A binder for this site on a dehydrogenase from Mucilaginibacter had to cover a chemically mixed surface. Aromatic and aliphatic side chains lay among charged groups and exposed backbone, spread over strands, loops and a helix. Burying the oily parts of such a surface is generally favorable, but polar groups that lose their water need new partners.

The target sequence was: MKTLKTIILGLVILMSFGAANAKSINPPKEKISVNYAVTTYLNAIAHGKNSGLSEVMDSNVKFTMVRGKSMLTYNKDQVLEIFKGSENIEQDCETTVSTSESAPDLTVAKVEMKYKEFTRINYLTLANTVDGWKITSIYSVFK

The starting design, a helical minibinder of 65 residues, was: MDEKRKKLRELYDRFQYAFAKISDISELIELYDELIEIAKEMQDPPLVNALKFAKKMLKKAAKEE

The two are predicted to dock like this:
């Protein structure tokens, strides 16, 4: 019966919401958000501000730069050392950020760096871990 | 000081442009050598070491192709 099934389903949902709202919740320690992780990366690559960069990258992060038919790949320690080489060096570009969710615990972000004569596009893959959102992959292309 | 930092910015802009245009590896290495010389003139050993590391990684990647 259509009406009976609808009532039962609605009642179960209401009881679940009521139970979820029954307790006062102390705010947990803040986990890394997608926005924080992406902004931290942007600050490093566009502004040479590397604070927090190690924290937002997964230990197994893979950074890939495409150059013609070649791909240059770096692990986390190599990326961190390379970024020290551009510390405090501002990039003369306009930046844009967009994000999309591919799944509940997977997000793809695009960080575009538009220079006068070319654009660097960074595709970030982020995963939601026990410590919050972490960058698991960075793929940079130039056009 | 301001002059050297502006030079670093110019060299990094040239490096990114050269990288984007798929310039010869030798041009990219020359740009790293110019960056390293500026960092030495700034008396910044951590920056010198980071730039030398980046140059070494670029050379390694180029040879593996």
């Amino acid at each position: 019966m259509k009406t009976l099934k609808t009532i039962i389903l609605g009642l179960v949902i209401l009881m679940s919401f009521g139970a979820a709202n029954a307790k006062s919740i102390n705010p947990p320690k803040e986990k890394i958000s997608v926005n924080y992780a992406v902004t931290t990366y942007l600050n490093a690559i566009a502004h040479g501000k590397n604070s927090g960069l190690s924290e937002v990258m997964d230990s197994n992060v893979k950074f890939t730069m495409v150059r013609g038919k070649s791909m240059l790949t770096y692990n986390k320690d190599q990326v961190l050392e390379i970024f020290k080489g551009s510390e405090n060096i501002e990039q003369d570009c306009e930046t844009t950020v967009s994000t999309s969710e591919s799944a509940p615990d997977l997000t793809v972000a695009k960080v575009e760096m538009k220079y006068k004569e070319f654009t660097r596009i960074n595709y970030l893959t982020l995963a939601n871990t026990v410590d919050g959102w972490k960058i698991t992959s960075i793929y940079s292309v130039f056009k | 000081m301001d002059e050297k930092r502006k030079k670093l910015r110019e060299l990094y802009d040239r490096f990114q442009y050269a990288f984007a245009k798929i310039s010869d590896i030798s041009e990219l290495i020359e740009l790293y050598d110019e960056l390293i010389e500026i960092a030495k003139e700034m008396q910044d050993p951590p920056l010198v070491n980071a730039l030398k590391f980046a140059k070494k990684m670029l050379k390694k990647a180029a040879k593996e192709e």

All structures here were generated by a model, and the effects on binding were predicted from them rather than measured. At the outset, the binder's first helix ran across target residues I89, Q91, F118 and F142, and the loop after it reached target R67. The third helix lay against the target helix around I82 and extended to target L72 and Y74. Each round edited the template, meaning the best design up to that point.

Round 1 combined A to Y at position 50 with E to F at position 65, and was predicted to weaken binding greatly. Binder A50 had rested against target K84, while the terminal E65 had hydrogen bonded to target S70. The variant could not be placed reliably. Crowding by tyrosine and loss of the polar tip were both plausible causes, but the round did not separate them.

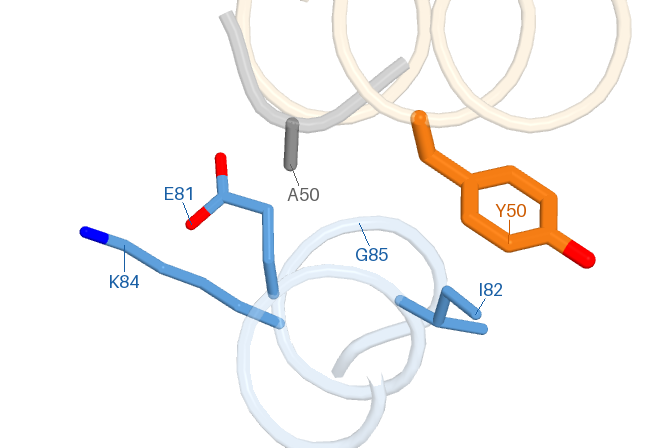
A to Y at position 50, with the old side chain in gray, the new one in orange, and target E81, I82, K84 and G85 in blue. Only one of the repeated predictions is pictured each time, with dashes for its possible hydrogen bonds; some don't hold up in repeat predictions, and the text doesn't count them.

In round 2, R to Q at position 5 was predicted to diminish binding. R5, early in the first helix, had no persistent partner on the target, and the variant gave no dependable binding geometry. The edit removed a positive charge, but the contacts did not explain the result.

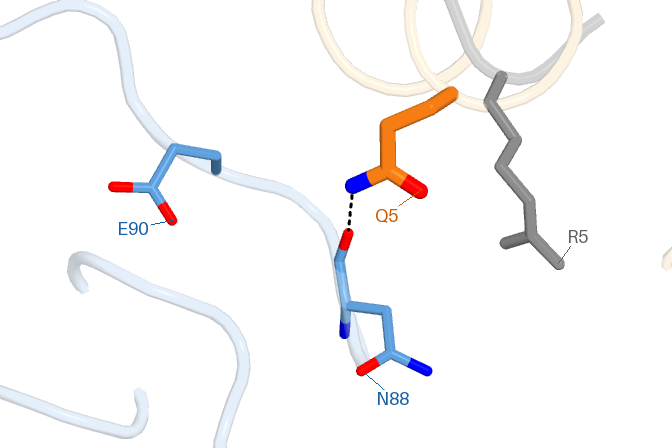
R to Q at position 5, shown with target N88 and E90.

Round 3 changed I to V at position 22, and the variant was expected to be a stronger binder. In the loop after the first helix, I22 had only grazed target R67 and G68, whereas V22 packed against both. Valine keeps the branched shape with one carbon fewer, which may have let the loop settle closer. V22 became part of the template.

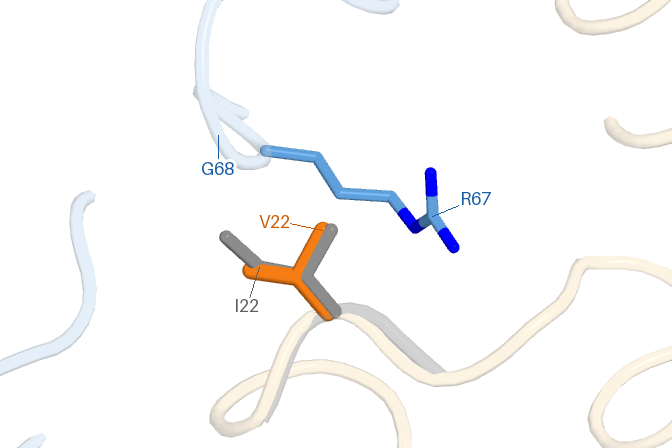
I to V at position 22, beside target R67 and G68.

Round 4, L to T at position 51, was predicted to destabilize the complex. L51 in the third helix had covered target G85, and threonine made no lasting contact. Because glycine has no side chain, a partner must reach all the way to its backbone, and the shorter, more polar threonine probably could not. Binder D13 also ceased to lie near the like charge of target D92, but any relief was evidently too little. L51 stayed.

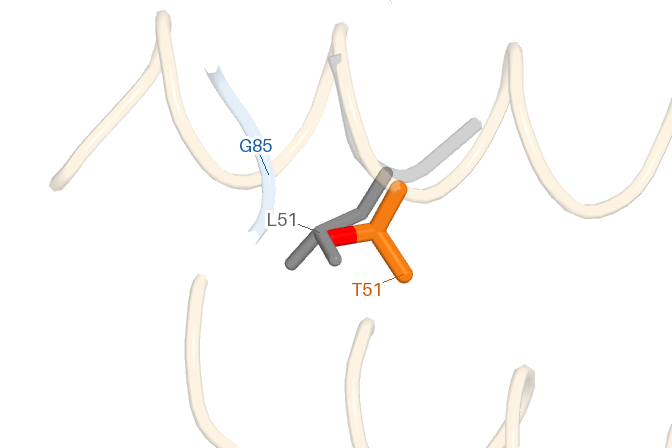
L to T at position 51, with target G85.

With Y to T at position 12, the round 5 variant was predicted to bind more weakly. From the first helix, Y12 had hydrogen bonded to the backbone of target G85 and S86 and packed against S86 and I89. T12 kept only the I89 contact. Both residues carry a hydroxyl, but threonine presumably held it too close to the helix to replace tyrosine's.

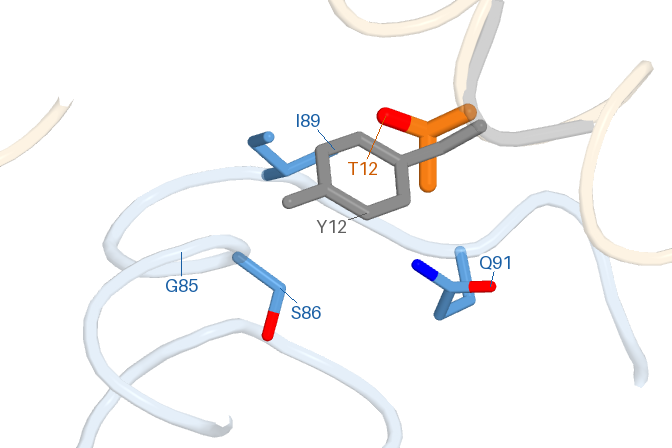
Y to T at position 12, among target G85, S86, I89 and Q91.

Round 6 paired A to F at position 20 with A to R at position 54, and was predicted to weaken binding. In the first helix, F20 kept alanine's contacts with target F118 and F142 and added K143. In the third, A54 had hardly reached target I82, while R54 packed against it and hydrogen bonded to its backbone and to S86. Binder Y17, however, lost its hydrogen bond to target E117. The added contacts may have come with strain or the cost of burying a charge, though neither edit could be blamed individually.

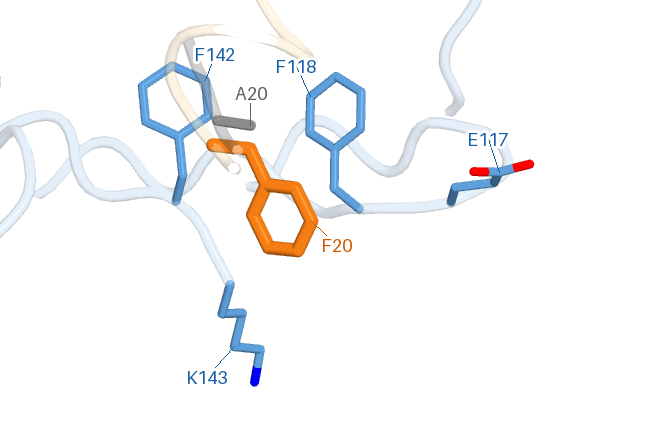
A to F at position 20, with target E117, F118, F142 and K143.

In round 7, D to E at position 13 was predicted to boost binding. D13 in the first helix had sat near target D92, another negative charge. E13 remained near it but also packed against target Y115 and F118, so the gain probably came from the extra methylene reaching those rings. Binder Q16 gained contact with target F142, while binder Y12 and V22 lost their packing against I89 and G68, respectively, and binder Y17 lost its hydrogen bond to E117. E13 was carried forward with V22.

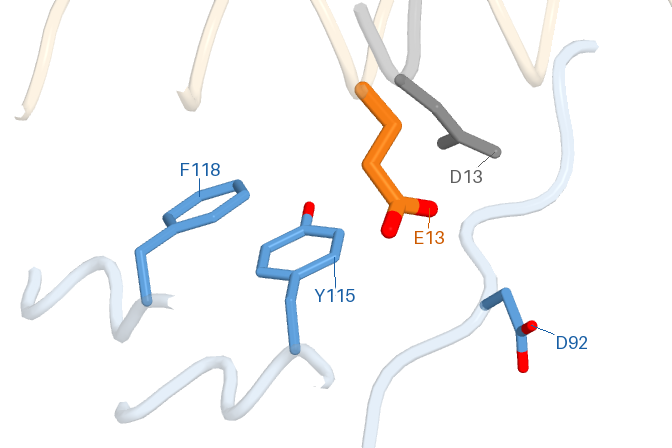
D to E at position 13, near target D92, Y115 and F118.

Round 8 introduced A to I at position 50, which was predicted to destabilize the complex severely. Alanine's methyl group had fitted against target K84, and with isoleucine no trustworthy arrangement emerged. As in round 1, a larger residue here accompanied a large loss, suggesting little spare room between the third helix and the target helix.

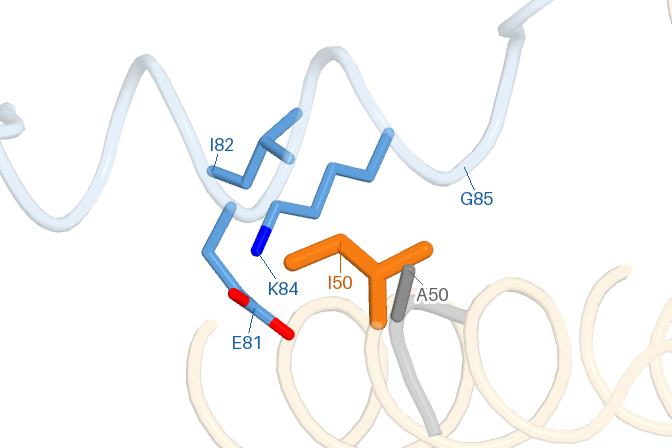
A to I at position 50, overlaid on the template's pose with target E81, I82, K84 and G85.

The round 9 variant, F to L at position 53, was expected to be a weaker binder. F53 in the third helix had spanned target Q78, E81 and I82, but L53 touched only E81. Binder M57 picked up contacts with Q78 and I82, apparently without making up for the broad ring in this setting. The template kept F53.

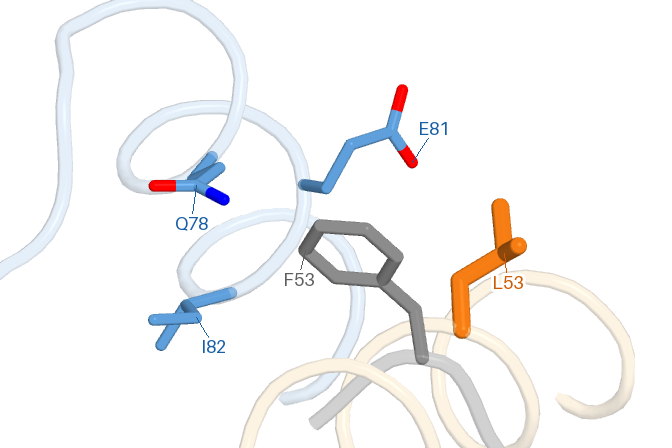
F to L at position 53, facing target Q78, E81 and I82.

Round 10 changed I to Q at position 25 and was predicted to diminish binding. I25 in the second helix had merely brushed target R67, and Q25 had no regular target contact. So small a difference explained little, although a polar replacement might have disturbed the binder's own packing.

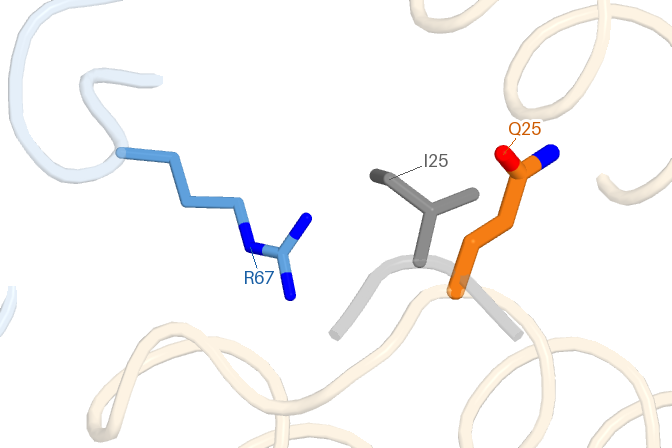
I to Q at position 25, with target R67.

In round 11, L to G at position 8 was predicted to weaken binding sharply. L8 had made a hydrophobic contact with target I89, which glycine scarcely reached. Glycine also tends to loosen helices, and the changes spread well beyond the first helix. Binder L47 and A50 came away from target G85 and K84, while binder P46 and F53 met target K84 and Y74. Binder V22 exchanged packing against target R67 for a backbone hydrogen bond. The leucine may therefore have helped to seat the whole binder.

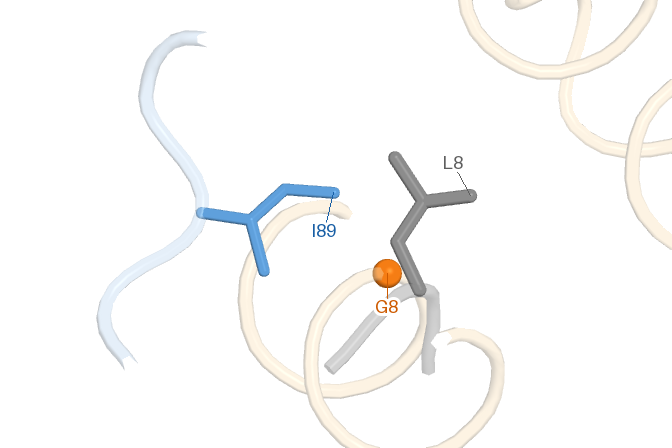
L to G at position 8, next to target I89.

Round 12, Y to K at position 17, gave a variant predicted to bind far more weakly. Y17 in the first helix had lain against target E117 and F118, and the lysine variant had no reliable placement. Although lysine could in principle pair with E117, the result suggested that a flat aromatic surface mattered more here than an opposite charge.

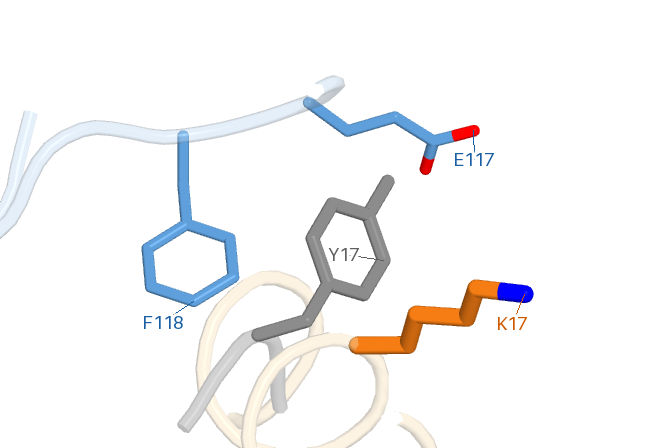
Y to K at position 17, superimposed on the template's pose with target E117 and F118.

Round 13 combined F to L at position 53 with L to V at position 58, and was predicted to strengthen binding greatly. This time L53 retained the ring's contacts with target Q78, E81 and I82 and added Y74. Farther along the third helix, V58 packed against target L72, which L58 had only skimmed. Binder Y12 regained target I89, and binder F19 gained packing with V66 and a backbone hydrogen bond to R67. Binder Q16, V22 and L47 lost packing against target F142, R67 and G85, respectively.

Since L53 alone had been unfavorable on the same template, V58 made the difference in that background, perhaps by letting the helix lie closer to the target. V58 was never tried alone, so whether it needed L53 remained unknown. Both edits entered the template.

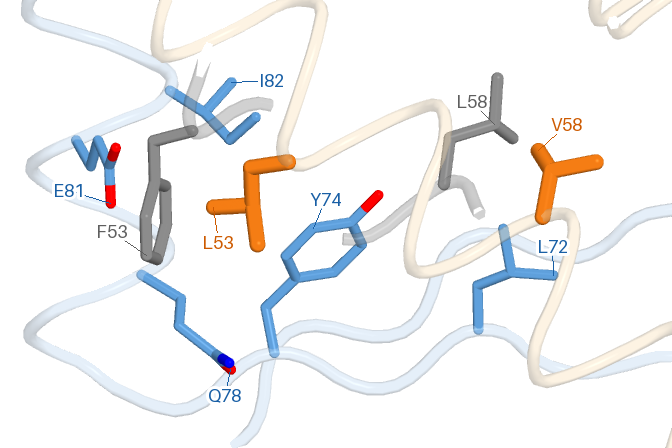
F to L at position 53 and L to V at position 58, with target L72, Y74, Q78, E81 and I82.

Round 14 joined R to Q at position 9 with Y to K at position 17, and the variant was expected to be a much weaker binder. In the template's first helix, R9 had leaned on target D92, and Y17 on E117 and F118. The new contacts could not be assigned with confidence. K17 had already been damaging alone and may have sufficed here, leaving the effect of Q9 unresolved.

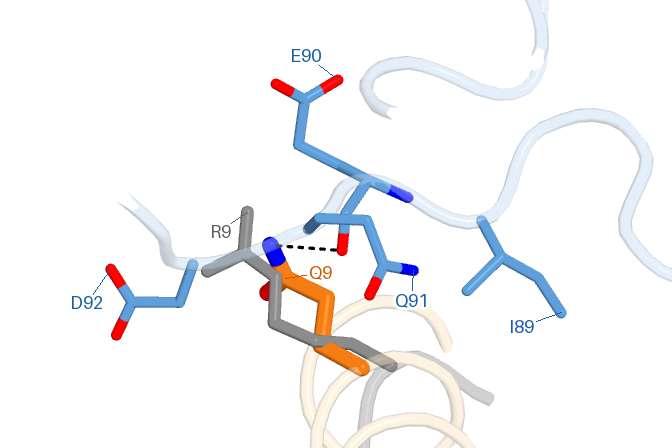
R to Q at position 9, alongside target I89, E90, Q91 and D92.

In round 15, Q to R at position 16 was predicted to destabilize the complex greatly. Q16 in the first helix had hydrogen bonded to target Q91, Y115 and R120 while resting against F118. No credible bound arrangement was found for the variant. Glutamine's amide both donates and accepts hydrogen bonds, whereas arginine's longer side chain only donates, and it would probably have brought a positive charge close to target R120.

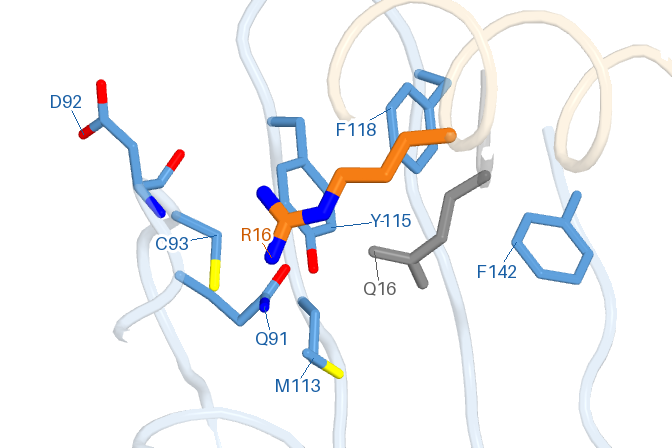
Q to R at position 16, laid onto the template's pose with target Q91, D92, Y115, F118 and F142.

Round 16 made two edits, R to K at position 5 and R to Y at position 9, and was predicted to diminish binding by a wide margin. R5 had made glancing contact with target N88, and K5 held none. Y9 packed against target I89 and E90 in place of arginine's contact with D92, and the distant binder V58 lost target L72. Removing a positive charge beside an acidic loop may have been costly, but neither edit was tested alone.

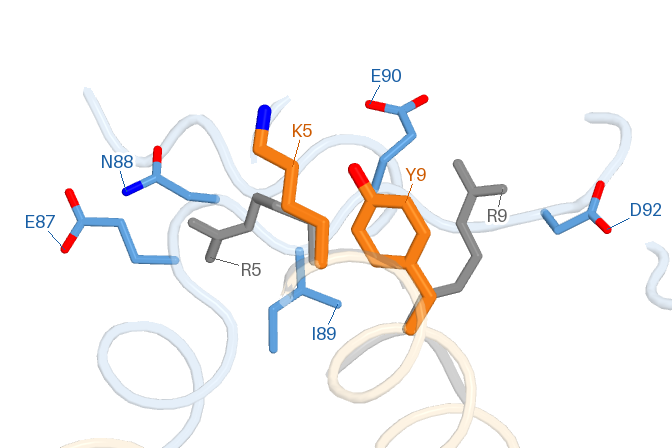
R to K at position 5 and R to Y at position 9, with target E87, N88, I89, E90 and D92.

Round 17, S to D at position 23, was predicted to leave binding about the same. Both residues made a backbone hydrogen bond from the binder's loop to target R67. That reliance on backbone probably explained the tolerance, and aspartate formed no salt bridge with the arginine. The template retained S23.

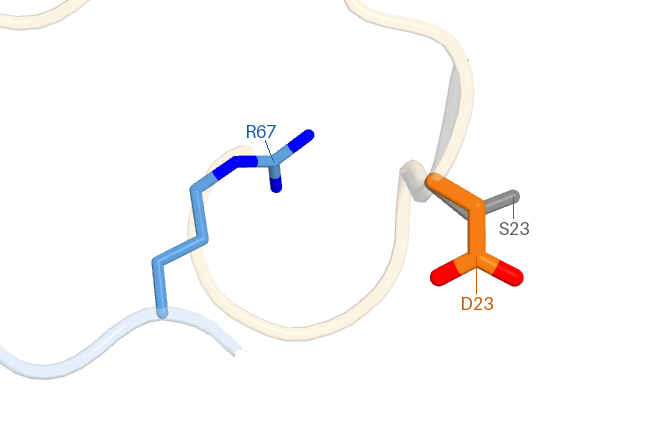
S to D at position 23, beside target R67.

The best design overall came from round 13 and was predicted to bind far more tightly than the start, with a confidently modelled interface. It carried D to E at position 13, I to V at position 22, F to L at position 53 and L to V at position 58.

Its sequence was: MDEKRKKLRELYERFQYAFAKVSDISELIELYDELIEIAKEMQDPPLVNALKLAKKMVKKAAKEE

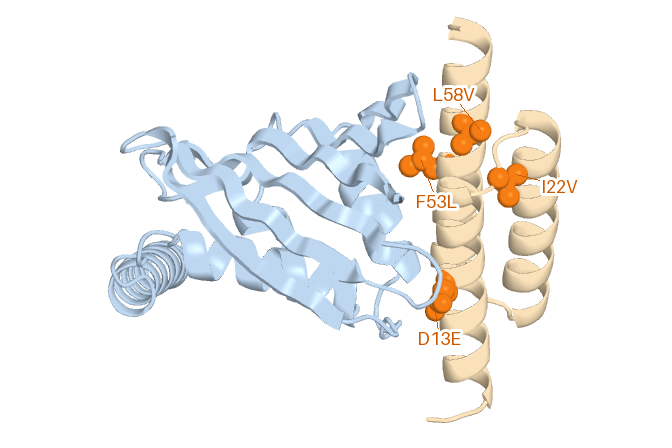
The whole final complex, with the target in pale blue, the binder in pale orange, and side chains that differ from the start as orange spheres.

Taken together, the predictions favored a first helix that surrounded a polar anchor with packing side chains. Binder Q16 supplied a neutral amide to target Q91, Y115 and R120. Nearby, position 13 favored the reach of glutamate and position 17 an aromatic ring against target F118, while L8 and Y12 covered target I89. Binder F19 lay against target M65, V66, R67, L72 and F142, though it was never varied. In the loop facing target R67, valine was preferred at position 22, and position 23 accepted serine or aspartate. The third helix did best with a small A50, a hydrophobic L51, and L53 together with V58 along the target surface from I82 to L72.

The predictions disfavored shortening the side chains at binder positions 8, 12 and 51, placing positive charges at 16 or 17, enlarging position 50, and enlarging 20 and 54 together. They also supported keeping R5 and I25 despite their sparse contacts, and more tentatively R9. Close fit appeared to matter more to this target than added bulk, and the value of a side chain could depend on its neighbors along the helix.